# Editing an antibody Fv against a Fis family transcriptional regulator

The starting design, an antibody Fv, had no reliably predicted position on its target, a Fis family transcriptional regulator from Gammaproteobacteria. All structures and binding effects here were computed, not measured.

Target sequence: MKKSDKKIEKTLREALTAVCDEALGTIKGFVWLTHLVNFDVFPQSLKIVCVFETDDEQKQALDAQQDVFLYDHIQAKLSAVNIKIKNIRSHVFFDSEETCQRLHGGKWEERFKRLSTLH

Starting design: VH: EVQLVQSGAEVKKPGESLKISCKGSGYTFTTHVRGWVRQMPGEGLEWLGIIITSSGDAKYSPSFQGQVTISVDKSINTAYLHWSSLKASDTAMYFCARINLYPSFDDDNGWYFDPWGQGTLVTVSS VL: EIQMTQSPSTLSASVGDRVTITCRASQSNDIYLAWYQQKPGKAPKLLIYKVSKRQSGVPSRFSASGSGTEFTLTISGLQPDDFATYYCQQGGFRRSAFGQGTKVEIK

Predicted starting complex, target first:
């Protein structure tokens, strides 16, 4: 990973940690988020995955339009560090521990490999 | 630096209630997840559960579901472990710890405990 | 539900020895495995997270590996400060469990 990529990675981690902390306090069932990125195609390749504990909690949050909360806060934190995303909604994804357990035995690394490689 | 400071040792009788505390300090934007771990005399570590201090959502180890209550007062960054009725078998050292959670998958992301509180010895004797 | 089994329960070793501690999970967990060191009367200290990554300040003589259900911690060139009890831990939101511990004693 290049020196410039390491700086962007640190900046992303700091900004998205702030979003994660706020979401933990606001959105019932939200547990954590992460990012996936190919620095050769940045920022277009940036994916942010917001993870809920259960499928039902994920559905309830989306039904209550709490995805808008996540879009807005992610956009704001990234903009504050000069990472400009044209269409934030195409960069944000929702998932659950239940879905990962069912499809990949709880192995997030395997599940994210498929998303990161775009197979 | 993040520090976790636990309440002092307790000596109790069976049937009494007890609430022990774990206060976080030293940092403004760190993770809001606390875990509780039990260590019985001469035994290993047992995970009890976690709490998200910002929401108050608690998750318990299946072995301890219904035996203790984990709660939080987020205004003072303090988590609690609470028994309504102590048993002699609750005699143990109780640790709290922060769950180190990062938003990035490709580097330091993990569900592990760091730092730990100093421990609270609870003695329940008849 | 998830059980972590460590072996051996106790081992005796001398300064300079290479020691290996094994941890077996009852269910697969190959991302969120950690190792801790605990000395008597003290809180545990994180050594290794995410299976093989050393925490800041942990000497390079500590290494770890594994996948699926089987994991190892290795101490190459045991030092006096390394006589302690070691625990593996499976992490995750609902999958946290500790092994029974391995006590490393001076021979």
């Amino acid at each position: 990973m290049k020196k410039s990529d390491k700086k962007i990675e640190k900046t992303l981690r700091e900004a998205l940690t702030a979003v994660c902390d706020e979401a933990l306090g606001t959105i019932k069932g939200f547990v954590w988020l992460t990012h996936l990125v190919n620095f050769d195609v940045f920022p277009q390749s940036l994916k942010i995955v917001c993870v809920f504990e259960t499928d039902d909690e994920q559905k309830q949050a989306l039904d209550a339009q709490q995805d808008v909360f996540l879009y807005d806060h992610i956009q704001a934190k990234l903009s504050a560090v000069n990472i400009k995303i044209k269409n934030i909604r195409s960069h944000v994804f929702f998932d659950s521990e239940e879905t990962c357990q069912r499809l990949h035995g709880g192995k997030w690394e395997e599940r994210f490999k498929r998303l990161s490689t775009l197979h | 630096e993040v520090q976790l400071v636990q309440s002092g040792a307790e000596v109790k009788k069976p049937g009494e209630s007890l609430k022990i505390s774990c206060k976080g300090s030293g940092y403004t934007f760190t993770t809001h997840v606390r875990g509780w771990v039990r260590q019985m005399p001469g035994e290993g570590l047992e995970w009890l559960g976690i709490i998200i201090t910002s929401s108050g959502d608690a998750k318990y180890s299946p072995s301890f579901q219904g035996q203790v209550t984990i709660s939080v007062d987020k205004s003072i960054n303090t988590a609690y472990l609470h028994w309504s009725s102590l048993k002699a078998s609750d005699t143990a050292m109780y640790f709290c710890a922060r769950i180190n959670l990062y938003p990035s998958f490709d580097d330091d992301n993990g569900w592990y405990f760091d730092p730990w509180g100093q421990g609270t010895l609870v003695t329940v004797s008849s | 539900e998830i059980q972590m089994t460590q072996s051996p329960s106790t081992l005796s070793a001398s300064v300079g020895d290479r020691v290996t501690i094994t941890c077996r999970a009852s269910q697969s967990n190959d991302i969120y495995l950690a190792w801790y060191q605990q000395k008597p009367g003290k809180a545990p200290k994180l050594l290794i997270y995410k299976v093989s990554k050393r925490q800041s300040g942990v000497p390079s003589r500590f290494s770890a590996s594994g996948s699926g259900t089987e994991f190892t911690l290795t101490i190459s060139g045991l030092q006096p400060d390394d006589f302690a009890t070691y625990y593996c831990q499976q992490g995750g939101f609902r999958r946290s469990a500790f092994g029974q511990g391995t006590k490393v004693e001076i021979k």

Numbering runs sequentially along each chain, and binder residues are labelled VH or VL. Each trial edited the best design so far, called the parent sequence.

## Trial 1: VH Thr31Asn and VL Ile31Leu

These edits lay in CDR-H1 and CDR-L1, where neither original residue had assignable contacts. Predicted affinity increased, and both edits were kept.

A defined pose emerged, with VL Leu31 against target Trp32 and Trp108, while VH Asn31 found no stable partner. Leucine may have fitted these aromatic rings better, although its effect was not isolated.

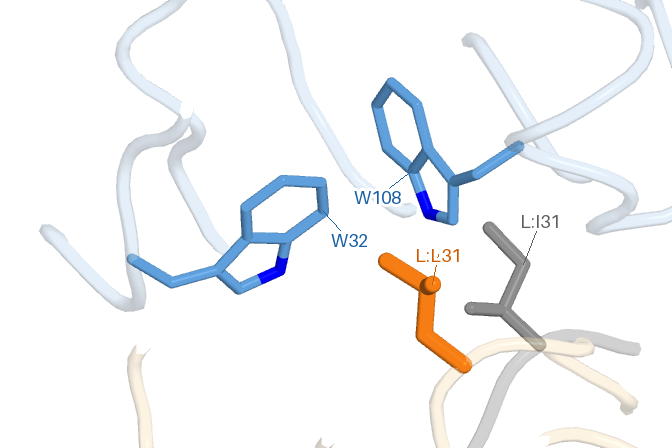
VL Ile31Leu by target Trp32 and Trp108, with the old side chain gray, the new one orange and target residues blue. Throughout, dashed lines are the polar contacts of just the one model drawn; the description keeps to bonds found in a majority of the models.

## Trial 2: VH Ser104Tyr, VL Asn29Gly and VL Asp30Lys

VH Ser104, in CDR-H3, hydrogen-bonded to target Glu9. In CDR-L1, VL Asn29 hydrogen-bonded to target Glu97, and VL Asp30 lay against Lys107, near the like-charged Glu109. The computed verdict was strongly detrimental.

No reliable pose remained. Losing the polar partners of these glutamates may have outweighed any relief of charge repulsion.

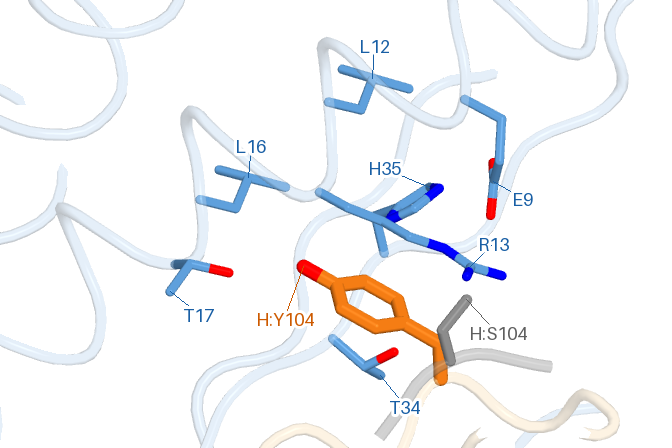
VH Ser104Tyr near target Glu9, Arg13 and His35.

## Trial 3: VH Asp107Glu, VL Ser28Phe and VL Leu31Gly

VH Asp107 formed a salt bridge with target Arg13. VL Ser28 grazed target Gln101, Gly105 and Gly106, and VL Leu31 rested on Trp32 and Trp108. The variant was predicted to bind far worse than the parent sequence.

It could not be placed with confidence. Glycine removed a hydrophobic side chain, a plausible cause, but the longer acid or bulky phenylalanine could also have interfered.

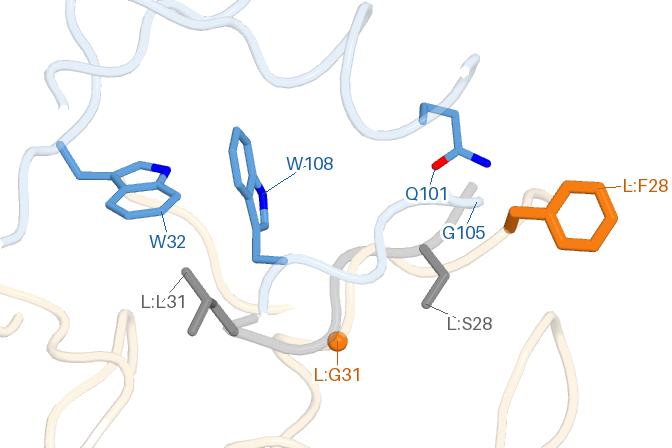
VL Ser28Phe and Leu31Gly near target Trp32, Gln101, Gly105 and Trp108.

## Trial 4: VH Leu101Phe, VH Trp111Asn and VL Phe93Ile

In CDR-H3, VH Leu101 brushed target Cys20, Leu24 and Trp32, while VH Trp111 packed against Val31 and Trp32. VL Phe93, in CDR-L3, covered target Leu24 and Val31. The variant was modelled as about equal in binding, and the parent sequence stayed.

VH Phe101 met target Trp32, VL Ile93 retained only Leu24, and VH Asn111 made no lasting contact. Gains and losses in packing may have cancelled.

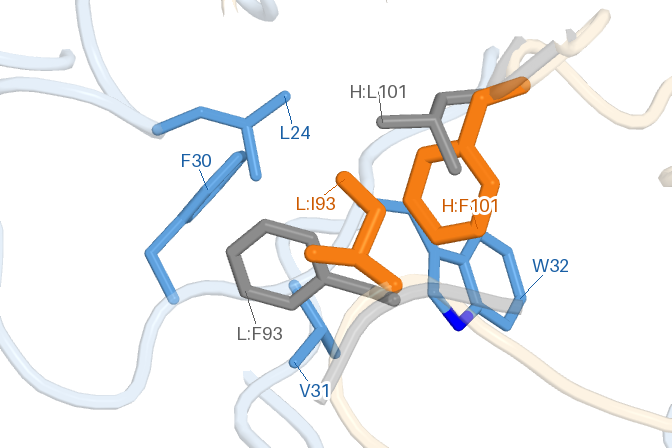
VH Leu101Phe and VL Phe93Ile near target Leu24, Val31 and Trp32.

## Trial 5: VH Tyr102His, VH Asp107Trp and VL Asn29His

VH Tyr102 lay between a target helix (Arg13, Leu16, Thr17) and strand (Leu33, Thr34, His35), hydrogen-bonding to His35. VH Asp107 and VL Asn29 paired with target Arg13 and Glu97, respectively. Calculations indicated that the edits strongly disfavored complex formation.

The pose became uncertain. Shrinking the ring and removing the salt bridge's acid were both plausible causes.

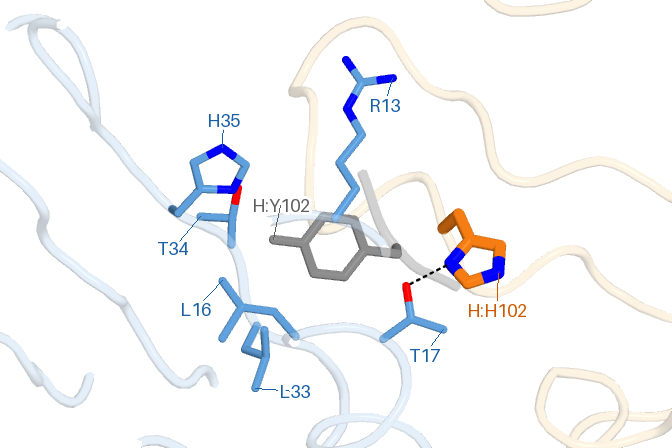
VH Tyr102His among target Arg13, Leu16, Thr17 and Leu33 to His35.

## Trial 6: VH Leu101Phe, VL Gly92His and VL Phe93Ile

VH Leu101 still only skimmed the target, VL Gly92 had no stable contact, and VL Phe93 touched target Leu24 and Val31. Predicted affinity rose, and this became the parent sequence.

VH Phe101 and VL Ile93 both packed against target Leu24, while VL His92 reached Val31. Histidine may have replaced packing surrendered at VL 93. Unlike trial 4, however, this variant also kept VH Trp111, so either difference could have mattered.

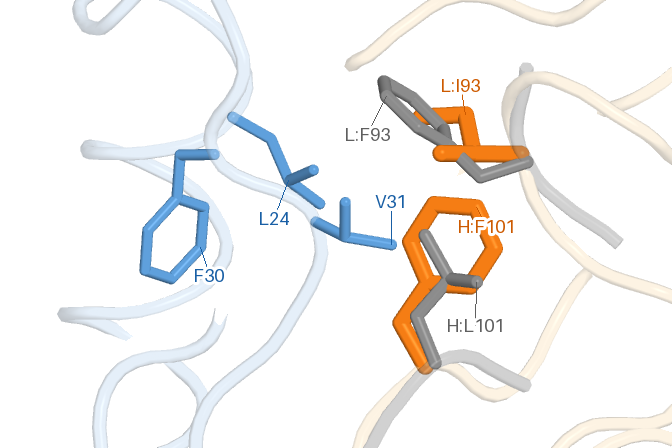
VH Leu101Phe and VL Phe93Ile beside target Leu24, Phe30 and Val31.

## Trial 7: VH Asp57Tyr, VH Ser104Tyr and VL Tyr32Val

VH Asp57, in CDR-H2, grazed target Leu24, and VH Ser104 bonded to Glu9. VL Tyr32 hydrogen-bonded to target Trp32 and Glu97. The computed verdict was detrimental.

VH Tyr57 packed against target Leu24 and Gly25, and VH Tyr104 against Glu9, Arg13 and His35, while VL Val32 lost contact. The added packing apparently failed to repay the lost hydrogen bonds and reduced contacts of neighboring CDR-H3 residues.

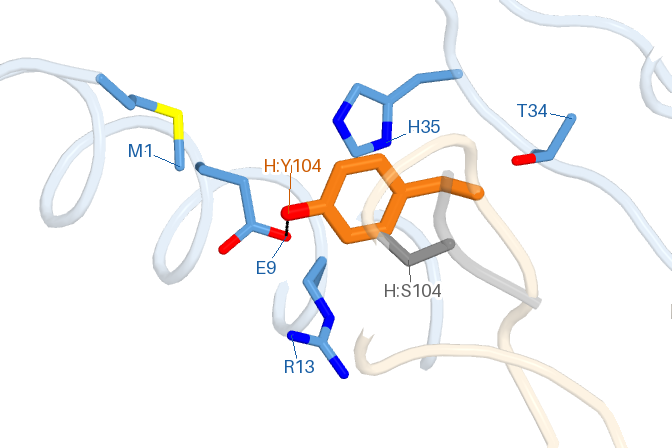
VH Ser104Tyr with target Glu9, Arg13, Thr34 and His35.

## Trial 8: VH Tyr102Arg and VL Arg94Leu

VH Tyr102 bridged helix and strand, bonding to the backbone and side chain of target His35. VL Arg94 touched target Gly29 and Glu53 and formed a salt bridge with Glu57. The variant was predicted to bind much worse.

VH Arg102 touched only the like-charged target Arg13, and VL Leu94 only Glu53. Both edits probably spoiled the charge match, and the tyrosine's broad packing was gone.

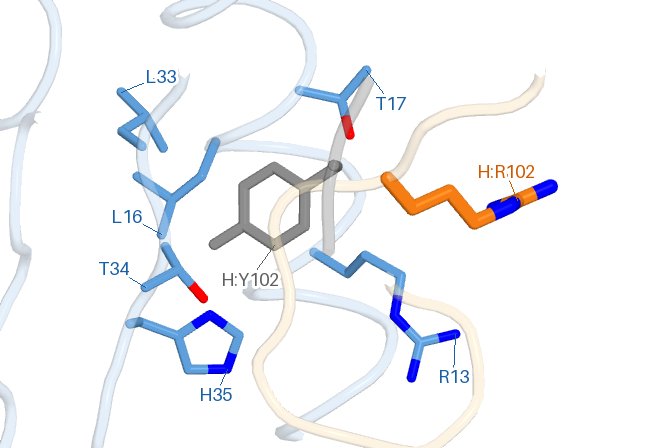
VH Tyr102Arg near target Arg13, Thr17 and His35.

## Trial 9: VH His32Tyr, VH Phe105Leu and VH Asp106Tyr

VH His32 lightly touched target Asp21, VH Phe105 lay against Thr34, Glu109 and Phe112, and VH Asp106 sat beside the similarly charged Glu9. The variant was modelled as a stronger binder and became the parent sequence.

VH Tyr106 spread across target Glu9, His35, Leu36, Val37 and Phe39, hydrogen-bonding to the Val37 backbone. VH Leu105 kept only Phe112, and VH Tyr32 had no persistent contact. Exchanging repulsion for aromatic packing seemed the likeliest explanation, though that edit was not tested alone.

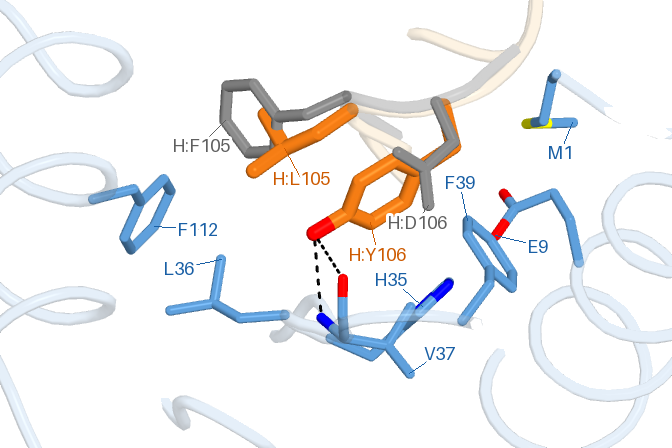
VH Asp106Tyr and Phe105Leu near target Glu9, Val37, Phe39 and Phe112.

## Trial 10: VH Ser55Tyr and VH Tyr102Asn

VH Ser55 touched target Gly25, and VH Tyr102 held its place between helix and strand. Calculations indicated that the pair strongly disfavored binding.

The pose shifted. VH Tyr55 reached target Asp21, Glu22 and Gly25, but VH Asn102 disengaged. As in trials 5 and 8, the tyrosine's combination of a large ring and a hydroxyl appeared hard to replace.

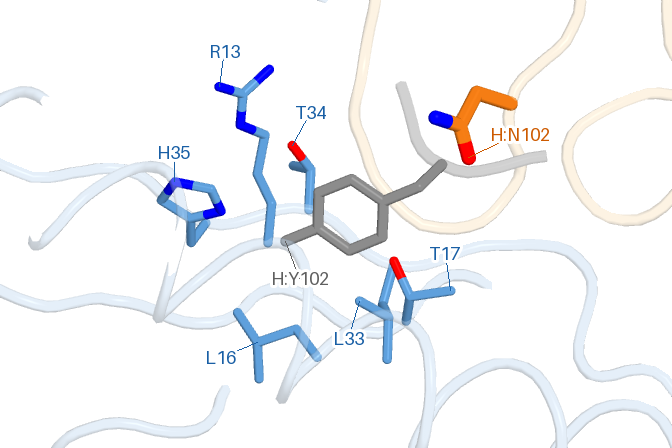
VH Tyr102Asn near target Leu16, Leu33 and His35.

## Trial 11: VH Ser55Arg, VH Leu105Asp and VL Leu31Met

VH Ser55 rested on target Gly25, VH Leu105 on Phe112, and VL Leu31 on Trp32 and Trp108. Predicted affinity fell sharply.

Neither new charged residue held a contact, and VL Met31 kept only target Trp108. Reduced hydrophobic cover of the target's aromatic rings probably contributed.

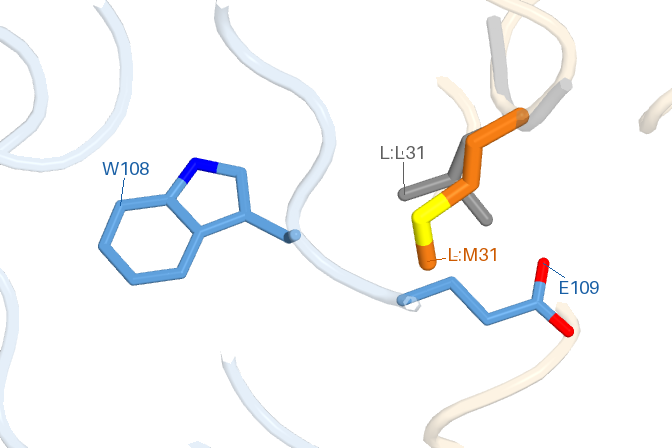
VL Leu31Met near target Trp108 and Glu109.

## Trial 12: VH Ile52Val and VH Trp111Asn

VH Ile52 packed against target Leu24, and VH Trp111 against Trp32. The computed verdict was strongly detrimental.

The shorter VH Val52 merely skimmed target Asp21 and Leu24, and VH Asn111 had no steady partner. Both edits reduced hydrophobic packing, but Trp111Asn had also appeared in the neutral trial 4, so its share remained uncertain.

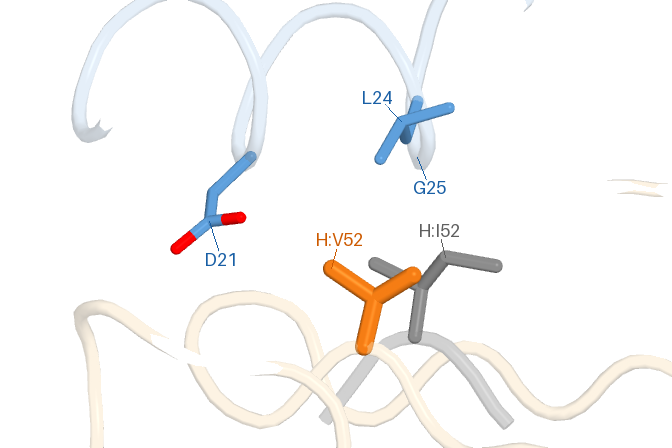
VH Ile52Val near target Asp21, Leu24 and Gly25.

## Trial 13: VH Pro103Val and VL Tyr32Leu

VH Pro103 touched target Trp32, and its backbone hydrogen-bonded to Thr34. VL Tyr32 packed against and hydrogen-bonded to target Trp32, Glu97 and Trp108. The variant was predicted to bind better, and both edits were kept.

VH Val103 preserved the backbone bond, while VL Leu32 lost contact. VL Asn29 gained packing against target Glu97 and Trp108, and the VL Ser28 backbone bonded to Gln101. CDR-L1 may have settled differently, but similar gains accompanied trial 7, so the contacts did not fully explain the result.

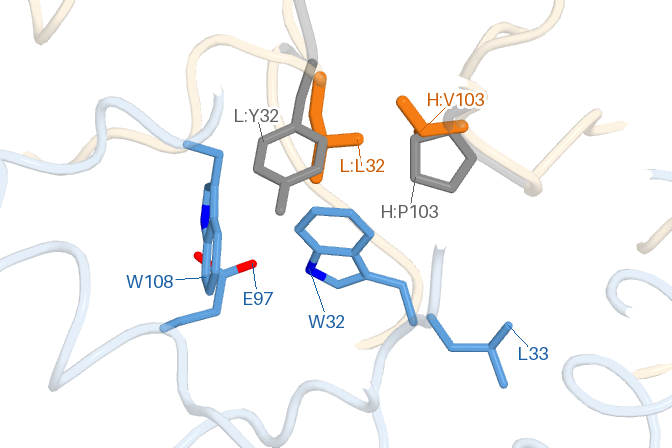
VH Pro103Val and VL Tyr32Leu near target Trp32, Leu33, Glu97 and Trp108.

## Trial 14: VH Ser54His, VH Tyr106Val and VH Asp107Ser

VH Ser54 hydrogen-bonded to target Asp21, VH Tyr106 covered the patch around Val37, and VH Asp107 paired with Arg13. The variant was modelled as a much weaker binder.

No dependable pose was found. Each edit replaced an interacting side chain, and their effects could not be separated.

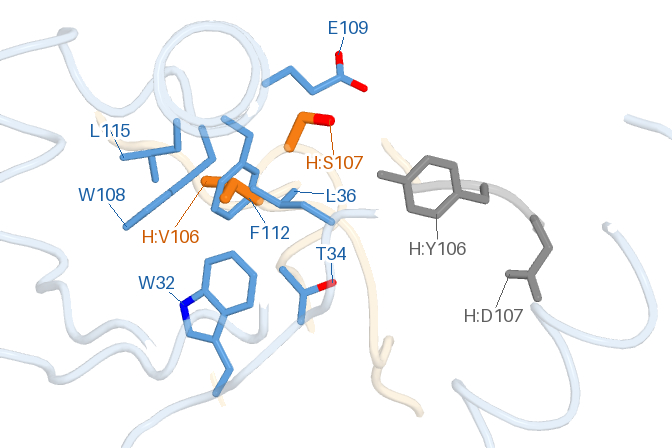
VH Tyr106Val and Asp107Ser, overlaid on the parent sequence's pose, with target Trp32, Thr34, Leu36 and Phe112.

## What the predictions favor at this target

The best design combined the edits of trials 1, 6, 9 and 13. It had a confidently modelled interface and was predicted to bind far better than the start.

Final design: VH: EVQLVQSGAEVKKPGESLKISCKGSGYTFTNYVRGWVRQMPGEGLEWLGIIITSSGDAKYSPSFQGQVTISVDKSINTAYLHWSSLKASDTAMYFCARINFYVSLYDDNGWYFDPWGQGTLVTVSS VL: EIQMTQSPSTLSASVGDRVTITCRASQSNDLLLAWYQQKPGKAPKLLIYKVSKRQSGVPSRFSASGSGTEFTLTISGLQPDDFATYYCQQGHIRRSAFGQGTKVEIK

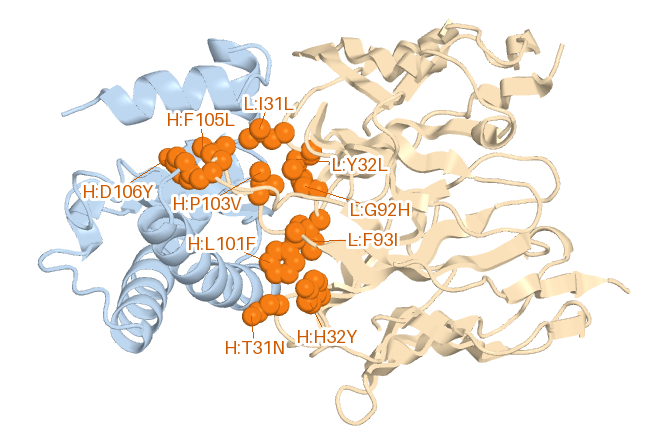
The final complex, with the target pale blue, the binder pale orange and side chains that differ from the start as orange spheres.

Although every trial combined edits, the predictions consistently favored tyrosine at VH 102, between the target's Arg13 helix and His35 strand. They also favored tyrosine at VH 106, by target Val37 and Phe39, and hydrophobic side chains elsewhere: VH Ile52, VH Phe101 and VL Ile93 around target Leu24, VL Leu31 against Trp32 and Trp108, and VH Leu105 on Phe112.

The preferred polar pairings were VH Asp107 with target Arg13, VH Ser104 with Glu9, VH Ser54 with Asp21, VL Asn29 with Glu97, VL His92 and Arg95 with Glu53, and VL Arg94 with Glu57.

The predictions argued against positive charge beside target Arg13, an acid at VH 105 or 106, tyrosine at VH 104, and smaller side chains at VH 52, 102 or 106 or VL 31.